Researcher: The target is a lipocalin-like domain-containing protein from Oxalobacteraceae: MKHLDLLRQLCRIALIAWVFLIGTNAASAADNSDIYGRWRITKVLGAADVTAMSDKQARALIGKAVVIEPNVFVFNGEKCDAPGYKRTSQDLILSFREEGHASSAKMGLPDPVTSIDAGCTHIFLKKPQVLVIHWDGFYFDAVRQR

The starting minibinder is: PKVEIYVRPPNRERPITAPYTLGDREFDIVVERVPGVPRVAARLFEVLGDRLVERGAKEVPLRDIVRFVFPVP

Predicted complex (target, then binder):
Amino acid sequence: MKHLDLLRQLCRIALIAWVFLIGTNAASAADNSDIYGRWRITKVLGAADVTAMSDKQARALIGKAVVIEPNVFVFNGEKCDAPGYKRTSQDLILSFREEGHASSAKMGLPDPVTSIDAGCTHIFLKKPQVLVIHWDGFYFDAVRQR
Amino acid sequence: PKVEIYVRPPNRERPITAPYTLGDREFDIVVERVPGVPRVAARLFEVLGDRLVERGAKEVPLRDIVRFVFPVP
């Protein structure tokens, strides 16, 4: 029997991204106003093992804008519908190695990390004016614009 | 329409499965090194409800970064 069929099903179940909402009804304290605004991509930090763009394409995104609004997430002009912005606090290494197949070593993120699920991608809090944004398998620094 | 990916090949012992979305269509991509030879294989499956339908399979020489393109008419 083909082992890939079993691996596909196991990996699919494991890759169903589910945000643990256990005891997280601190939504009144976890509003997303800290991420709303316009951000500029400043650096390519790293990539997952599988990406939907090349290294050259990722580097070409440096200088481009990310717009985060309550009902829309826009990455370099590409809109993400109904982003939700579900917040979780997770162990950094487990979040990147177990779920993302990516190294967290060069991300400069705190541990535990605040991860924000925007549906089409994830956002990570780095500093008050700096986010790490995942897109198409790459991770980017983004700095708030005024 | 096509599925285009770039892979940093996994170690020999651990296949990678990655999701891929193209418009309304969802796919699972399975990537592994071919046992005993310096090659990388990728298989593309479309998710249709509770079923997985294989849409393509490709195998290429091992390199630091490998590109796969699957037409998905």

Modeller: All the structures and binding effects here are computed predictions, not measurements.

Researcher: The first mutant is E4H+V31A. On the binder's strands, E4 grazes target T51 and A52, and V31 grazes target V50. How does the favourability of binding change?

Modeller: It is predicted to go down. No reliable pose emerges, and neither replacement can be singled out.

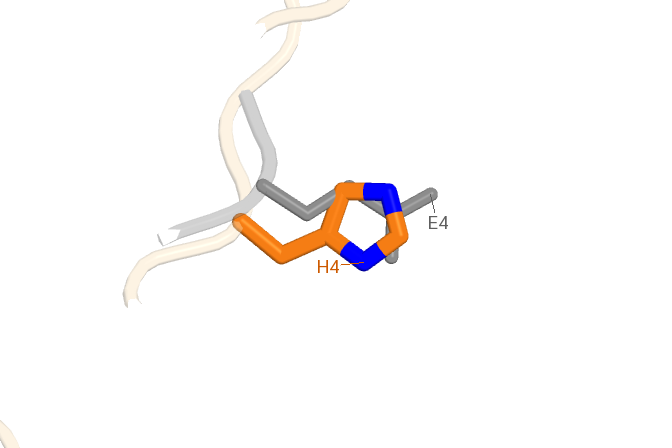
E4H, with the old side chain gray and the new orange; target residues, otherwise blue, are too distant to appear. Each close-up shows one of several predicted models, with close polar atoms joined by dashes; a bond that most other predictions lack is treated as absent in the text.

Researcher: P19G alters a second-strand proline with no stable target contact. Does it weaken the interaction?

Modeller: Yes, greatly, in the prediction. The binder's placement becomes uncertain, which the contacts don't explain.

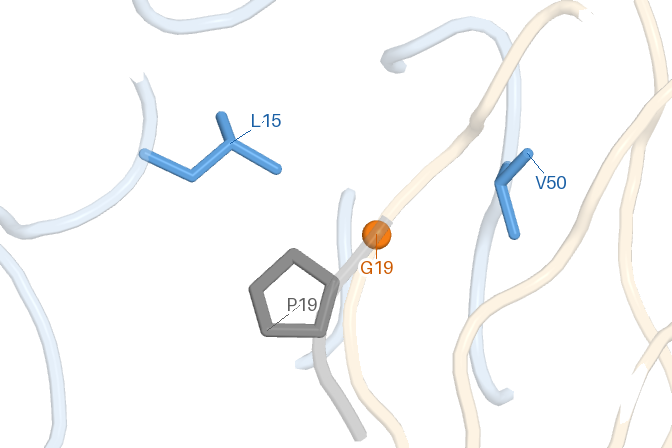
P19G, with target L15 and V50.

Researcher: A18V enlarges the neighbouring alanine, which rests against target V50. Does it reduce binding?

Modeller: No, predicted binding increases greatly, and this becomes the parent. The pose shifts, with V18 still against V50. The larger hydrophobic side chain probably fills that space better.

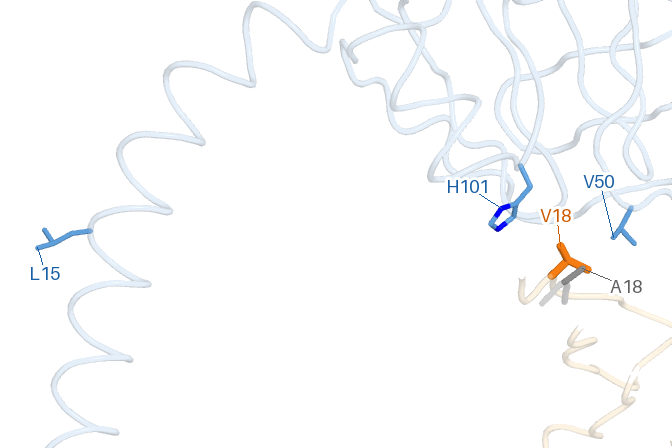
A18V, with target L15, V50 and H101.

Researcher: R8E changes a binder loop arginine that shares a backbone hydrogen bond with target D49 and a salt bridge with target D55. Is binding preserved, improved or reduced?

Modeller: Sharply reduced, as modelled, with no dependable pose. Those two aspartates would likely repel a glutamate.

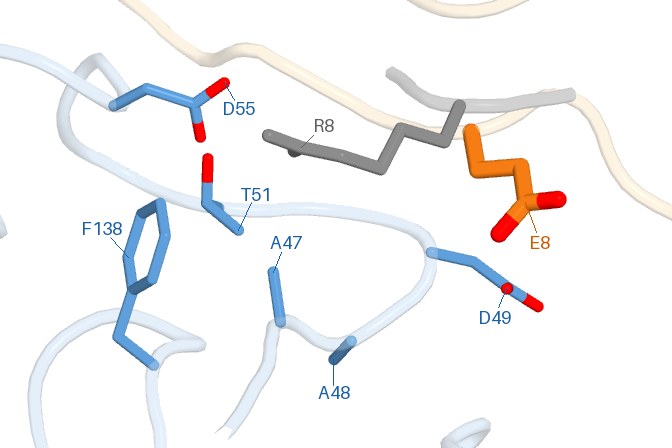
R8E, with target A47, D49, T51 and D55.

Researcher: In I16N+I65K, second-strand I16 lies against target D49 and H101, while loop I65 brushes target D55. What happens to the favourability of binding?

Modeller: It is predicted to fall steeply, leaving no clear pose. Losing I16's nonpolar packing may contribute, but the replacements aren't separated.

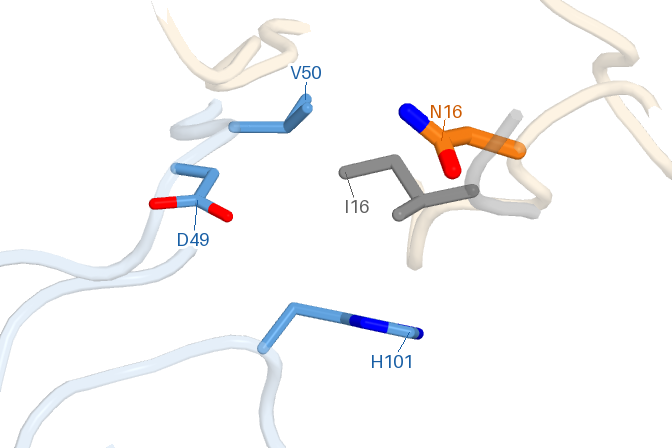
I16N, with target D49, V50 and H101.

Researcher: Does I65L alone, at that glancing contact with target D55, weaken the interaction?

Modeller: No, the computed interaction is essentially unaffected, and the parent stays. L65 makes no lasting contact, so that touch seems dispensable.

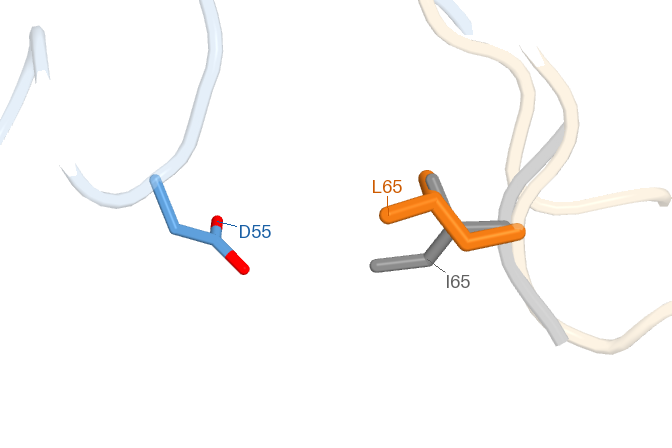
I65L, with target D55.

Researcher: I16Y+V31F puts aromatics where I16 meets target D49 and H101 and V31 sits against target V50. Does that reduce binding?

Modeller: Yes, predicted binding drops heavily. In a shifted pose, F31 stays on V50, while Y16 only skims D49 and leaves H101. One or both rings may be too bulky.

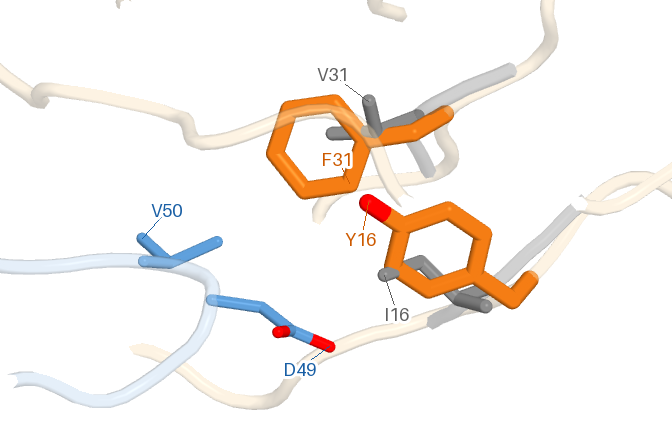
I16Y+V31F, with target D49 and V50.

Researcher: E4M+Y6R changes the first strand. E4 grazes target T51 and A52, while Y6 pairs backbones with T51 and covers target M53 and S54. Is binding preserved, improved or reduced?

Modeller: Greatly reduced, by prediction, with no trustworthy pose. Arginine may substitute poorly for the flat ring, though E4M could contribute.

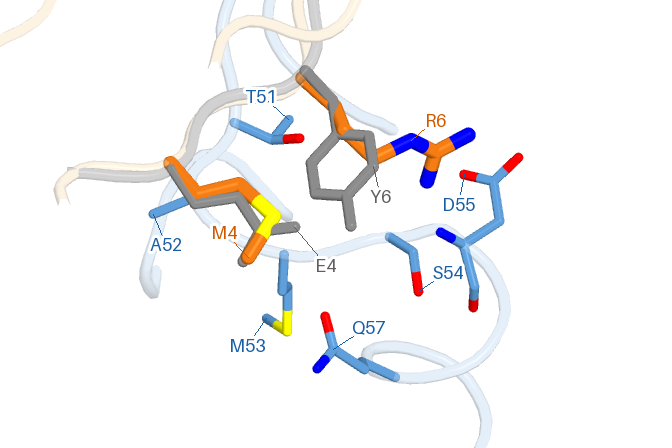
E4M+Y6R, with target T51, A52, M53 and S54.

Researcher: E4L+P19G replaces that same lightly touching glutamate and the proline without a stable contact. How is the favourability of binding affected?

Modeller: It is predicted to go up, making this the parent. Binder L4 still only grazes target T51 and A52, but G19 forms a backbone hydrogen bond with target D5. Unlike proline, glycine has a backbone NH, which may permit strand pairing. Since P19G alone fares badly in the starting design, any benefit apparently depends on A18V, E4L or both.

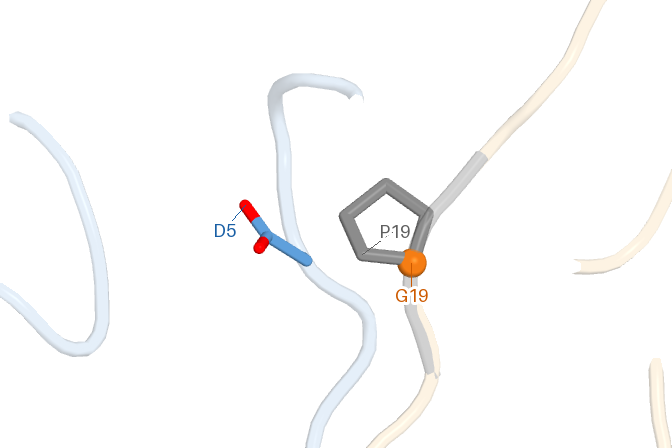
P19G, with target D5.

Researcher: L4E+P10D restores the binder's glutamate beside target T51 and A52, and replaces a loop proline that brushes target D49. Does the interaction weaken?

Modeller: No, it is modelled as about the same, so the parent stands. E4 keeps the light contacts, D10 sits near the like-charged D49, and binder R8 gains a hydrogen bond to T51. These effects may offset each other.

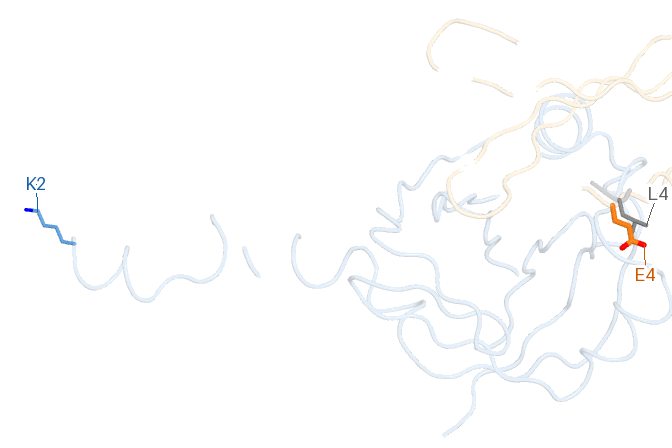
Binder L4E, with target K2.

Researcher: In V7R+T21Y, first-strand V7 skims target D49 and V50, and second-strand T21 pairs backbones with target H3. Is binding reduced?

Modeller: Yes, severely, in the prediction, and the pose is unresolved. Either large side chain might disturb the pairing of its strand.

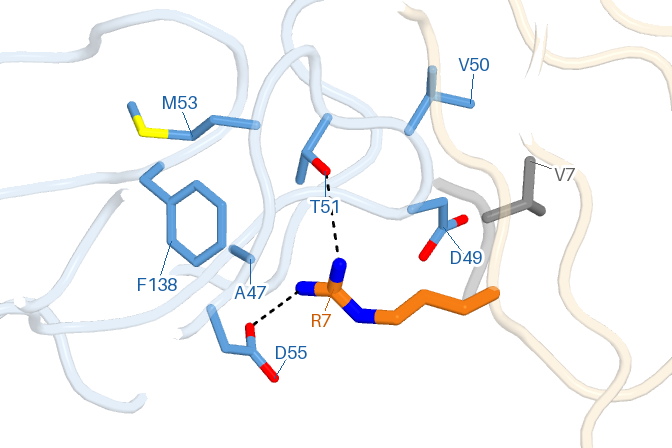
V7R, with target D49, V50 and T51.

Researcher: With T21N alone, at that backbone bond to target H3, is binding preserved, improved or reduced?

Modeller: Predicted binding is much reduced, without a convincing pose. Threonine's branched side chain favours strands more than asparagine's does, so it may hold the backbone in position.

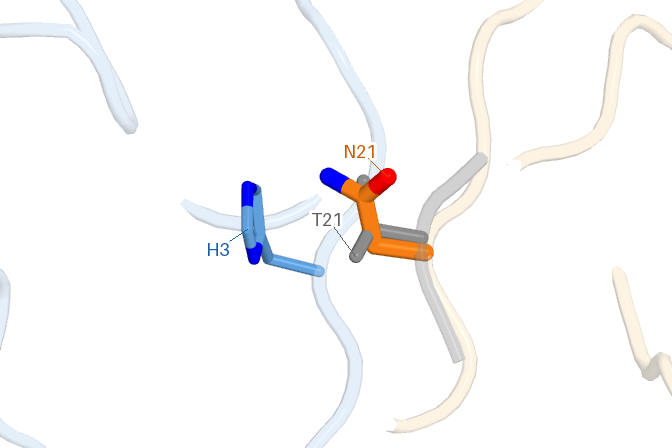
T21N, with target H3.

Researcher: T17L+V31I changes strand residues that lightly touch target H101 and V50, respectively. Does binding become more or less favourable?

Modeller: Far less, as computed. No pose is well defined, and such faint contacts don't explain the loss.

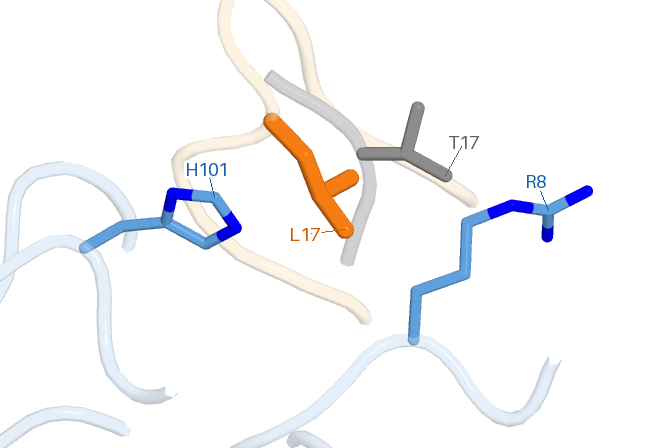
T17L, with target R8 and H101.

Researcher: P10D+R12I alters a binder loop, where P10 brushes target D49 and binder R12 has no steady partner. Does it weaken the interaction?

Modeller: No, the predicted interaction tightens, and this becomes the parent. D10 has no stable contact, I12 settles against D49, and binder R8 gains a hydrogen bond to target T51. The added packing may help, though neither replacement is isolated.

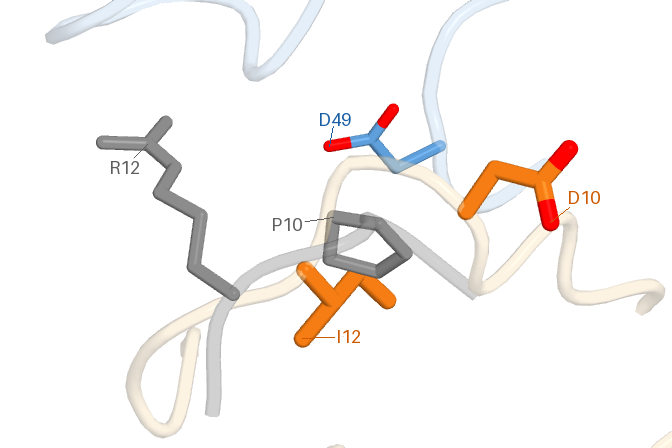
Binder P10D+R12I, with target D49.

Researcher: In G19Q+E26D, G19 pairs backbones with target D5, and third-strand E26 forms a salt bridge with target R8. Does binding drop?

Modeller: No, it is expected to hold, and the parent is kept. Q19 retains the backbone bond, leans on target R8 and hydrogen-bonds to its backbone. D26 loses contact, and binder D28 loses its bridge to target R12. Gains and losses plausibly cancel.

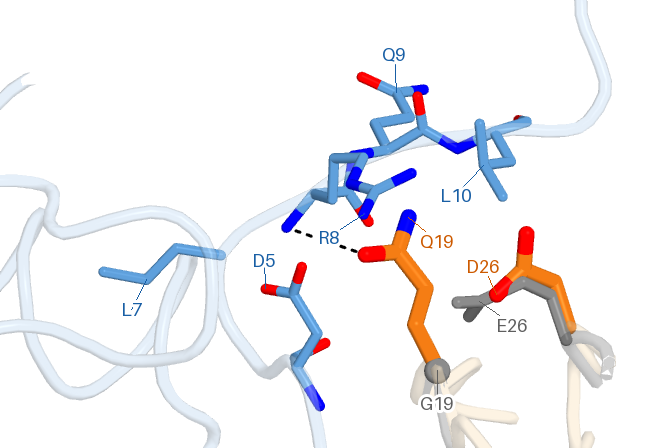
G19Q+E26D, with target D5, L7, R8 and Q9.

Researcher: V31A trims the third-strand valine resting on target V50. Is binding preserved, improved or reduced?

Modeller: Preserved, by prediction, with no change of parent. A31 scarcely reaches V50, and binder D28's bridge to target R12 disappears, so neither contact seems essential here.

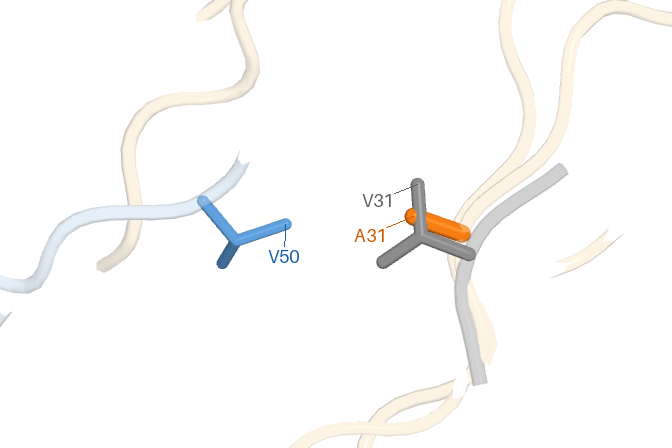
V31A, with target V50.

Researcher: Y6F+E26D changes the tyrosine lying along target T51 to S54 and the glutamate bridging to target R8. How does the favourability of binding respond?

Modeller: It is computed to be essentially unaffected, so the parent remains. F6 and D26 keep those contacts, although binder T21 loses its packing against target H3. The tyrosine hydroxyl appears unnecessary.

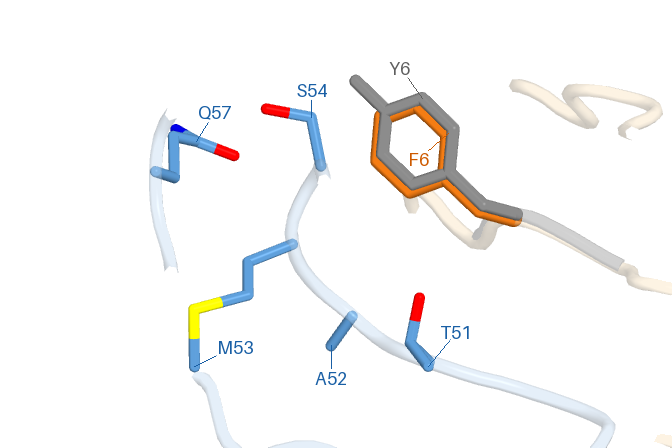
Y6F, with target T51, A52, M53 and S54.

Researcher: Which design ranks best overall?

Modeller: The one carrying E4L+P10D+R12I+A18V+P19G, predicted to bind far better than the start: PKVLIYVRPDNIERPITVGYTLGDREFDIVVERVPGVPRVAARLFEVLGDRLVERGAKEVPLRDIVRFVFPVP

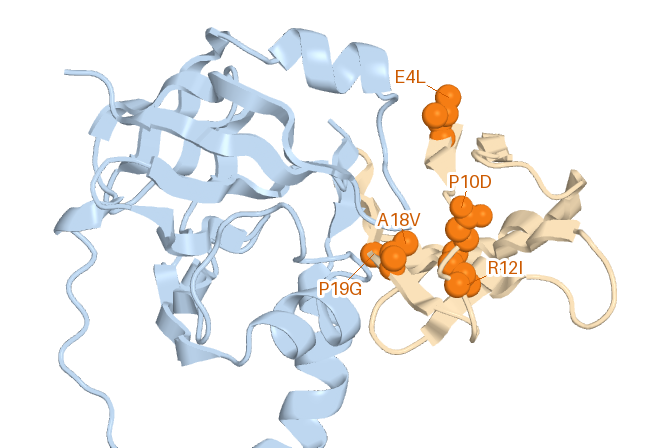
The final complex, with the target pale blue, the binder pale orange and side chains differing from the start as orange spheres.

Researcher: What does this target want from a binder?

Modeller: The predictions favour backbone pairing along two stretches. Binder Y6 and R8 pair with target T51 and D49, while binder G19, T21 and G23 pair with target D5, H3 and M1. Position 21 prefers threonine to asparagine, and 19 accepts glycine or glutamine in the later backgrounds.

They also favour hydrophobic packing around target V50, from binder I5 and especially V18, which also reaches target L6. The best design adds an aromatic ring at binder position 6 and isoleucines at 12 and 16, against target D49 and H101 respectively. Binder R8 supplies a positive charge for target D55, whereas the salt bridges from binder E26 and D28 to the target's arginines look more negotiable.

The predictions argue against an acid at binder position 8 and asparagine at 21. More tentatively, since the evidence comes from paired replacements, they disfavour arginine at 6 or 7, asparagine or tyrosine at 16, and extra bulk at 17, 21 or 31.